The target was a stress-response A/B barrel domain-containing protein from Rhodospirillales.

Target sequence: MAKIAHIVLLGWTAAATDAQQQTCADALAALVGRIPGLVSYSGGPQMSPEPAGSGIDFGFTMIFADAAARDAYLPHPEHQRVIHEAIAPILRTVQVLDYALAD

Starting antibody Fv, numbered sequentially along each chain: VH: EVQLQQSGAELVKPGASVKLSCKASGYTFTSYYIHWVKQRPGQGLEWIGLIIPLFEVAYYNEKFKTRATLTVDKSSSTAYMQLSSLTSEDSAVYYCARNIKPNTLDPLAVWGTGTTVTVSS VL: QIVLTQSPALMAASPGEKVTITCSVSSSVDDGDLHWYQQKSETSPKPWIYGTSNLASGVPIRFSGSGSGTSYSLTISSLEAEDAATYYCQQDDDRTGTFGGGTKLEIK

Predicted complex (target, then binder):
Amino acid sequence: MAKIAHIVLLGWTAAATDAQQQTCADALAALVGRIPGLVSYSGGPQMSPEPAGSGIDFGFTMIFADAAARDAYLPHPEHQRVIHEAIAPILRTVQVLDYALAD
Amino acid sequence: EVQLQQSGAELVKPGASVKLSCKASGYTFTSYYIHWVKQRPGQGLEWIGLIIPLFEVAYYNEKFKTRATLTVDKSSSTAYMQLSSLTSEDSAVYYCARNIKPNTLDPLAVWGTGTTVTVSS
Amino acid sequence: QIVLTQSPALMAASPGEKVTITCSVSSSVDDGDLHWYQQKSETSPKPWIYGTSNLASGVPIRFSGSGSGTSYSLTISSLEAEDAATYYCQQDDDRTGTFGGGTKLEIK
């Protein structure tokens, strides 16, 4: 079964504080070890020198063991808590790309 | 192509609740935000709130926060707005509208035809 | 809450005249977050100008928008009869999609 890359790009509201942004980053990283089949996490703030007009301030990649693990993550209570408590309060923009990793 | 089909006119009594529907077609429902806008006869547009279908998270104008509830049913690509404790001031046309770009805040490009709610005193 | 104040609330002008409608915003907003809509009687609003100055698809080039910070305007360089409508400004900078009160434009 192919591993799944789950890539999420986030844009924050103008009112989002550094503390709120850091809390969000920490909460996402802490999902490793709490979500069955979540193999790895990598994320960080936008630092690209390319045109900034995207409105994307933070990005992360989660690697799941397979599609079933990714599917179980989406409704998982710990994921939902991070969405409602850390992401939603500062969210302006969200883009999601999932793809299967080559064997 | 892209359409927002709104439910039919409602005649309701003061104090009751109403639940309006907005069925989306022609695009991926979870890729865009859905906004709700009120317009009383001869009056301007009033923003009620928005919902992010991807996360099922809603945001409200403070004036409506205690009486309005925005929800979605992803499987039917339908957004709902429930408004409770109705008064004559709630008699209006209610629009749902979708933004231009995927999952961000931007102009309302696609509007439904509106649902007229009449609250009879 | 950001408040948008449109001026005038009602105006009438003759075909060929230059028309300017203003939108005052209570707190500075990014000009990419200020939009205009046209609404004709008994129809839903249509996007007209977005990001202050970008015309929506199908909008005649006689329309233009400008502004920054707290002051924005919609201008019609030479009024035509079909331009009779109500025009609304809207901001979405602070996640609340607040609207101005509208400017009803009538043809003499």

All structures here, and all gains, losses and ties in binding, were computed rather than measured.

The first variant changed heavy-chain Pro102 to His in CDR-H3, where the proline only grazed the target's Gln95. Computed binding stayed about level, and the starting design remained the parent sequence. Histidine brushed the target's Val94 and Gln95, probably too lightly to matter.

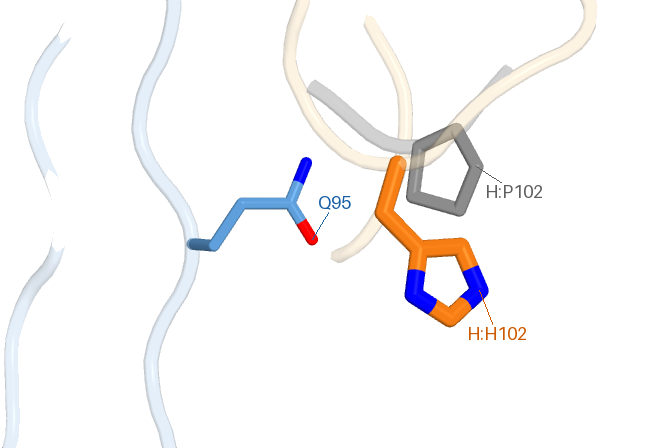
Heavy-chain Pro102 to His near target Gln95, with the old side chain gray, the new one orange and target residues blue. Dashes in these pictures mark polar contacts in a single prediction; the text follows the consensus of the predictions, so the two can differ.

Heavy-chain Tyr59 to Met altered a CDR-H2 residue that hydrogen bonded to the backbone of Ala88, in a target helix. This variant was predicted to bind more weakly and was dropped. Methionine has no hydroxyl to donate that bond, and it only skimmed Ala88. Light-chain Arg95 also lost its hydrogen bond to the target's Leu91 backbone. Heavy-chain Leu105 and light-chain Asp92 gained interactions with the target's Arg92, but apparently these did not compensate.

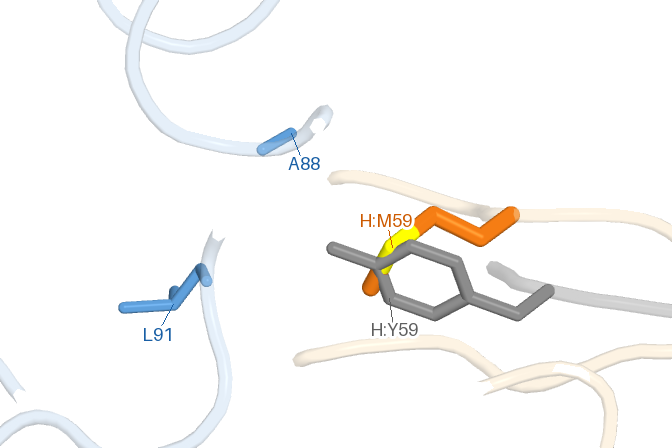
Heavy-chain Tyr59 to Met, with target Ala88 and Leu91.

In CDR-H1, heavy-chain Tyr33 to Asn replaced a ring whose hydroxyl bonded to the backbone of the target's Arg92. The swap was predicted to strengthen binding and entered the parent sequence. Asparagine made no steady target contact, but heavy-chain Leu54 now also lay against the target's Val96. Removing the bulky ring may have let CDR-H2 settle better on that strand, outweighing the lost bond.

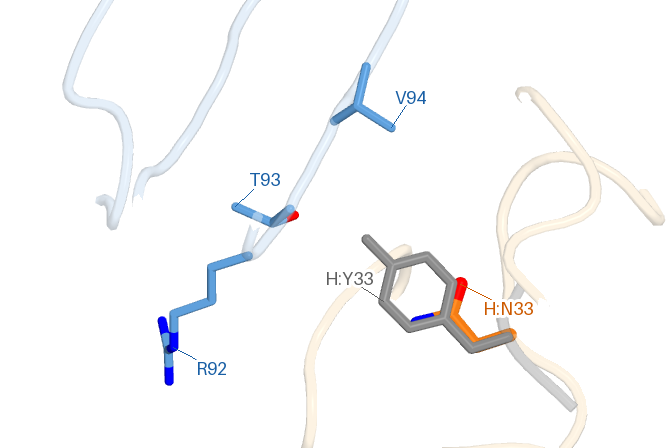
Heavy-chain Tyr33 to Asn, with target Arg92, Thr93 and Val94.

Next came heavy-chain Thr104 to Val, at a CDR-H3 position that by then only brushed the target's Thr93. Computed binding went down, so threonine stayed. Valine had no lasting target contact, and light-chain Arg95 lost its hydrogen bond to the target's Ala88 backbone. The two side chains are similar in shape, which suggests that the hydroxyl helped position the loop.

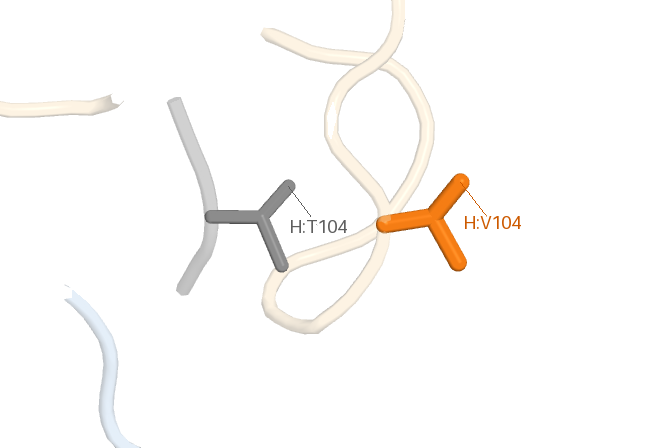
Heavy-chain Thr104 to Val, with the old binder overlaid on the new pose.

Heavy-chain Glu56 to Asp shortened a CDR-H2 side chain in faint contact with the target's His84. The swap was expected neither to help nor to hurt, and was not kept. Aspartate offered the same charge and the same marginal contact, so length seemed unimportant here.

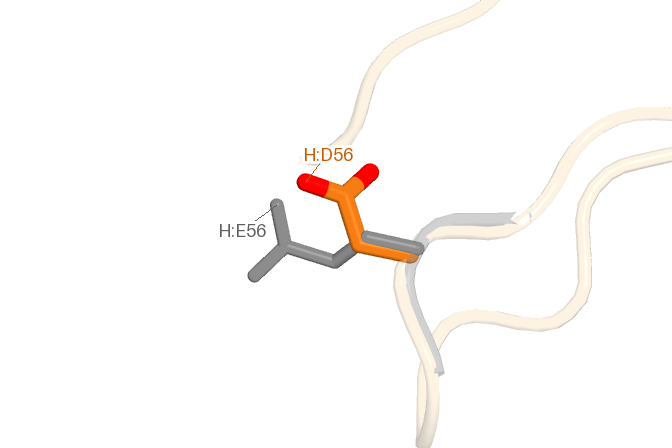
Close-up of heavy-chain Glu56 to Asp.

Heavy-chain Leu54 to Val trimmed the CDR-H2 residue resting on the target's strand residues Val94 and Val96. The variant was superior by the score and became the parent sequence. Valine kept the same partners, so the contacts alone did not explain the gain. A shorter, less flexible hydrophobic side chain may simply have fitted this surface more neatly.

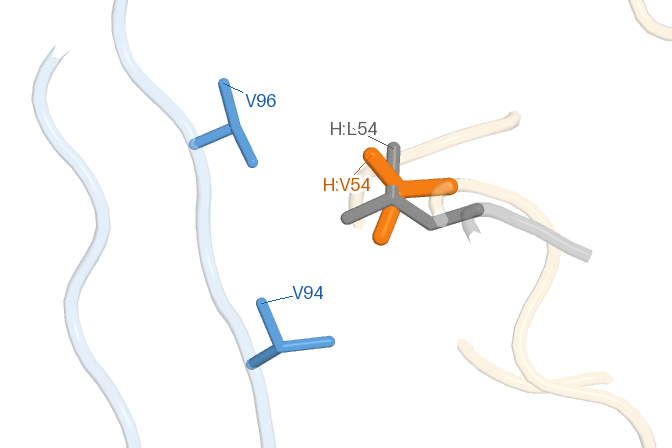
Heavy-chain Leu54 to Val, with target Val94 and Val96.

In CDR-L3, light-chain Arg95 to Gln changed a residue that lay against the target's Thr13 and hydrogen bonded to its Pro89 backbone. This variant was predicted to bind more tightly, and glutamine was carried forward. It retained the Thr13 contact but bonded to the backbones of Ala88 and Leu91 instead, while heavy-chain Tyr59 gained close contact with Ala88. An amide can both donate and accept hydrogen bonds, which plausibly suited the exposed backbone where the target's helix runs into a loop. It also removed a positive charge near the target's Arg92.

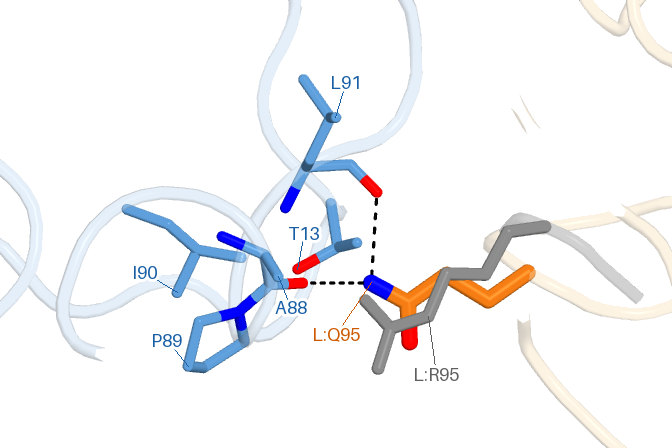
Light-chain Arg95 to Gln, with target Thr13, Ala88, Pro89, Ile90 and Leu91.

Heavy-chain Glu56 to Asp was tried again on the updated parent sequence, where glutamate still only skimmed the target's His84. Computed binding hardly moved, and glutamate remained. Aspartate once more just grazed His84, consistent with a position at the rim of the interface.

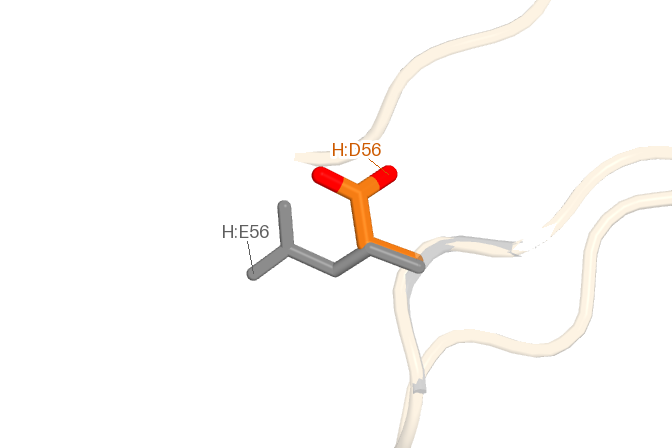
Heavy-chain Glu56 to Asp in the updated parent sequence.

Heavy-chain Leu105 to Asp put a negative charge on a CDR-H3 residue that lightly touched the target's Arg92. The variant was about even with the parent sequence by the score and was set aside. Aspartate formed no salt bridge or other steady target contact. With leucine contributing little and the new charge finding no partner, there was presumably little to lose or gain.

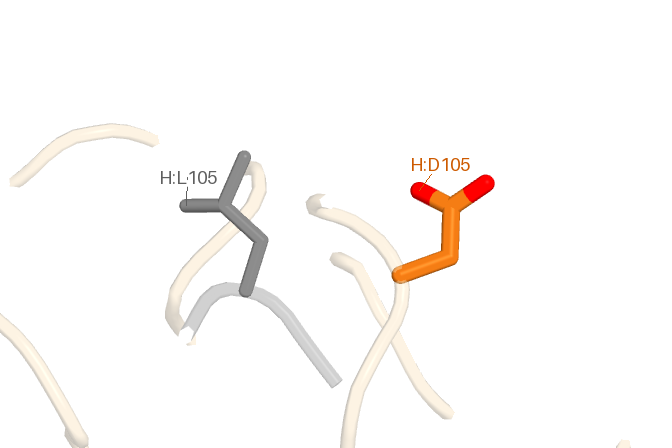
Heavy-chain Leu105 to Asp, with the old binder overlaid on the new pose.

Also in CDR-H3, heavy-chain Asn103 to Thr replaced a residue with only a glancing contact to the target's Thr93. The swap was expected to hurt badly and was rejected. Threonine hydrogen bonded to the target's Gln95, but heavy-chain Tyr59 lost its close fit against Ala88, and light-chain Asp94 lost its hold on the target's Thr13 and Ala14. Asparagine may have supported a loop shape that seated the rest of the antibody.

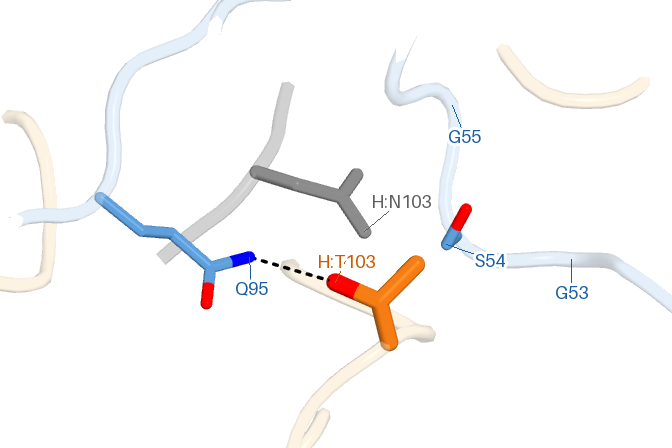
Heavy-chain Asn103 to Thr, with the old binder overlaid on the new pose and target Gly53, Ser54, Gly55 and Gln95 shown.

Heavy-chain Tyr59 to Trp enlarged the ring that now both leaned on the target's Ala88 and hydrogen bonded to its backbone. Computed binding went down sharply, and tyrosine was retained. Tryptophan lay against the target's Leu91 instead, giving up both interactions with Ala88. Together with the methionine result, this suggested that the site needed tyrosine's precisely placed hydroxyl more than hydrophobic bulk.

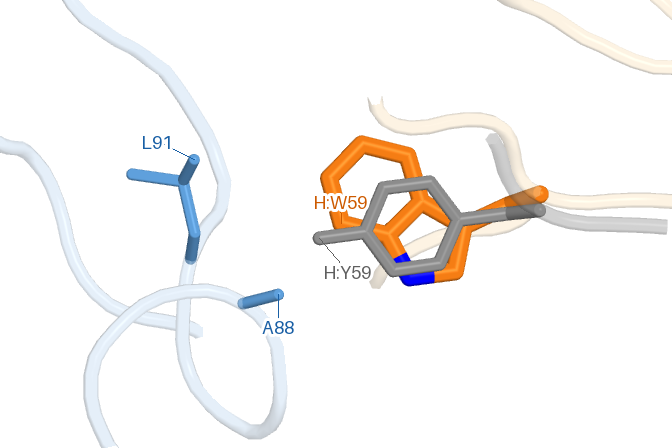
Heavy-chain Tyr59 to Trp, with target Ala88 and Leu91.

Heavy-chain Phe55 to Leu changed the CDR-H2 residue nestled among the target's Leu10, Ile83, Ile87, Leu91 and Val94. Predicted binding was essentially unchanged, and the parent sequence kept phenylalanine. Leucine reached only Ile83 and Val94, yet that apparently sufficed. This hydrophobic pocket between helix and strands did not seem to require an aromatic ring.

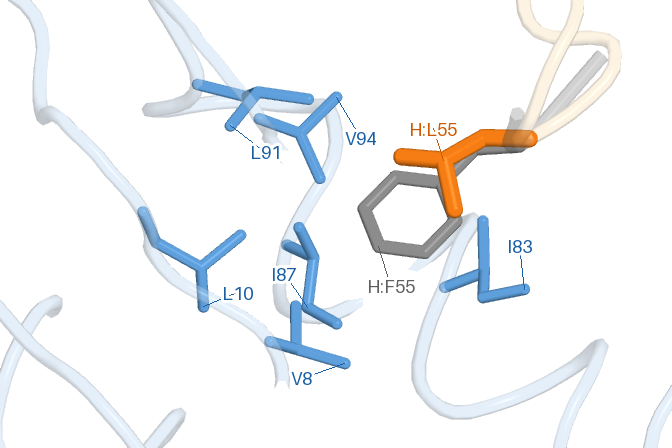
Heavy-chain Phe55 to Leu, with target Val8, Leu10, Ile83, Ile87, Leu91 and Val94.

Light-chain Asp94 to Asn neutralized a CDR-L3 residue that touched the target's Thr13, hydrogen bonded to its Ala14 backbone and formed a salt bridge with its Arg92. The variant was inferior by the score and was discarded. Asparagine rested against Arg92 and bonded to its backbone, but the original interactions were gone, and heavy-chain Val54 lost the target's Val96. Because the two side chains are nearly the same size, the negative charge was probably what mattered.

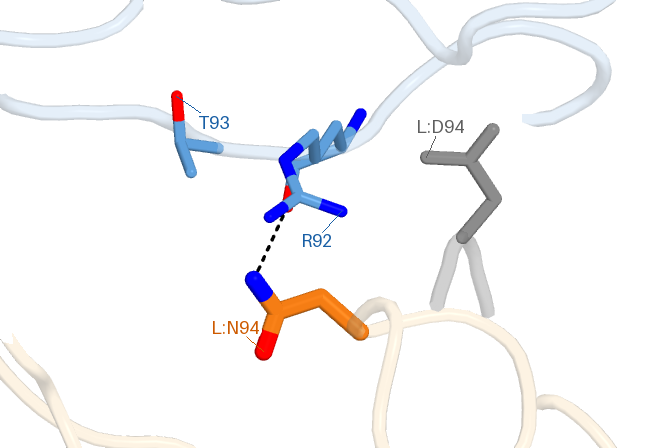
Light-chain Asp94 to Asn, with the old binder overlaid on the new pose and target Arg92 and Thr93 shown.

Heavy-chain Phe55 to Gly removed the side chain from the target pocket lined by Leu10, Ile83, Ile87, Leu91 and Val94. This was predicted to weaken binding greatly, and the swap was not adopted. The complex could not be modelled reliably, so no new contacts could be assigned. Since leucine had been tolerated, the likely problem was leaving the pocket empty, perhaps compounded by glycine's flexibility.

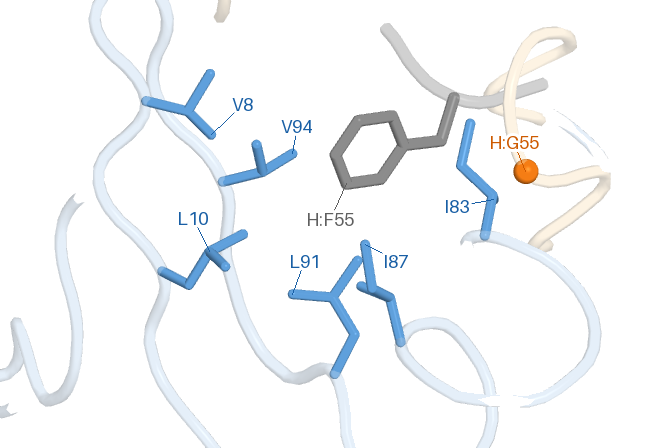
Heavy-chain Phe55 to Gly, with target Val8, Leu10, Ile83, Ile87, Leu91 and Val94.

Heavy-chain Asn103 to Phe placed a large ring where asparagine had just grazed the target's Thr93. The variant was predicted to bind far more weakly, so asparagine stayed. Phenylalanine rested on the target's Ser54, outside the parent sequence's main binding site. That contact did not explain so large a drop, but as with threonine, the swap may have disturbed how CDR-H3 sat.

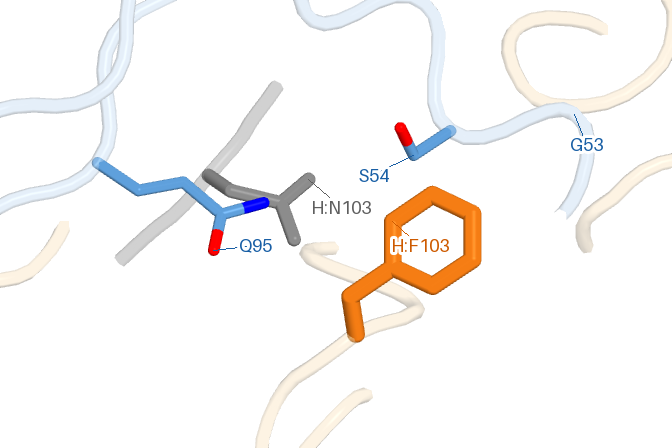
Heavy-chain Asn103 to Phe, with the old binder overlaid on the new pose and target Gly53, Ser54 and Gln95 shown.

The best design overall combined heavy-chain Tyr33 to Asn, heavy-chain Leu54 to Val and light-chain Arg95 to Gln. It was predicted to bind much more tightly than the starting antibody, with a confidently modelled interface.

Final sequence: VH: EVQLQQSGAELVKPGASVKLSCKASGYTFTSYNIHWVKQRPGQGLEWIGLIIPVFEVAYYNEKFKTRATLTVDKSSSTAYMQLSSLTSEDSAVYYCARNIKPNTLDPLAVWGTGTTVTVSS VL: QIVLTQSPALMAASPGEKVTITCSVSSSVDDGDLHWYQQKSETSPKPWIYGTSNLASGVPIRFSGSGSGTSYSLTISSLEAEDAATYYCQQDDDQTGTFGGGTKLEIK

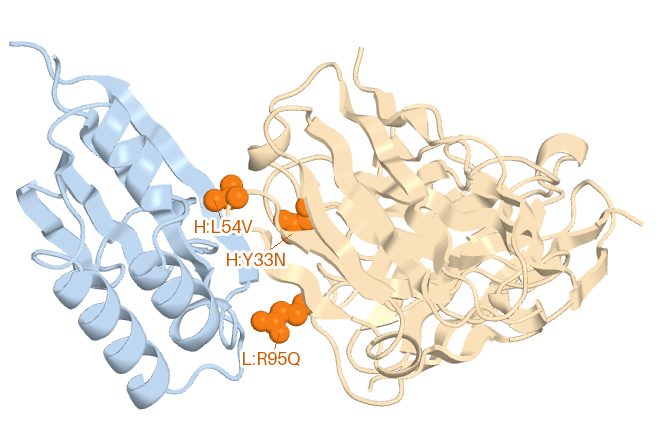
The whole final complex, with the target pale blue, the binder pale orange and side chains that differ from the start as orange spheres.

For this target, the predictions favored a hydrophobic CDR-H2 supported by specific polar contacts. Heavy-chain position 55 needed a substantial nonpolar side chain, Phe or Leu, in the pocket around the target's Ile83 and Val94. A compact Val at heavy-chain 54 suited the target's Val94 and Val96, while heavy-chain Ile52 and Val57 covered its Leu91 and Ala88. The target's backbone at Ala88 and Leu91 was best served by heavy-chain Tyr59 and the neutral amide of light-chain Gln95. Its Arg92 paired with acidic side chains, light-chain Asp33 and Asp94.

The predictions also favored Asn over Tyr at heavy-chain 33, and keeping heavy-chain Asn103 and Thr104 despite their slight direct contact. Heavy-chain 56, 102 and 105 were indifferent to the swaps tried. The changes to avoid were emptying the hydrophobic pocket, losing the heavy-chain Tyr59 hydroxyl, neutralizing light-chain Asp94, and gaining a new CDR-H3 contact at the expense of established ones.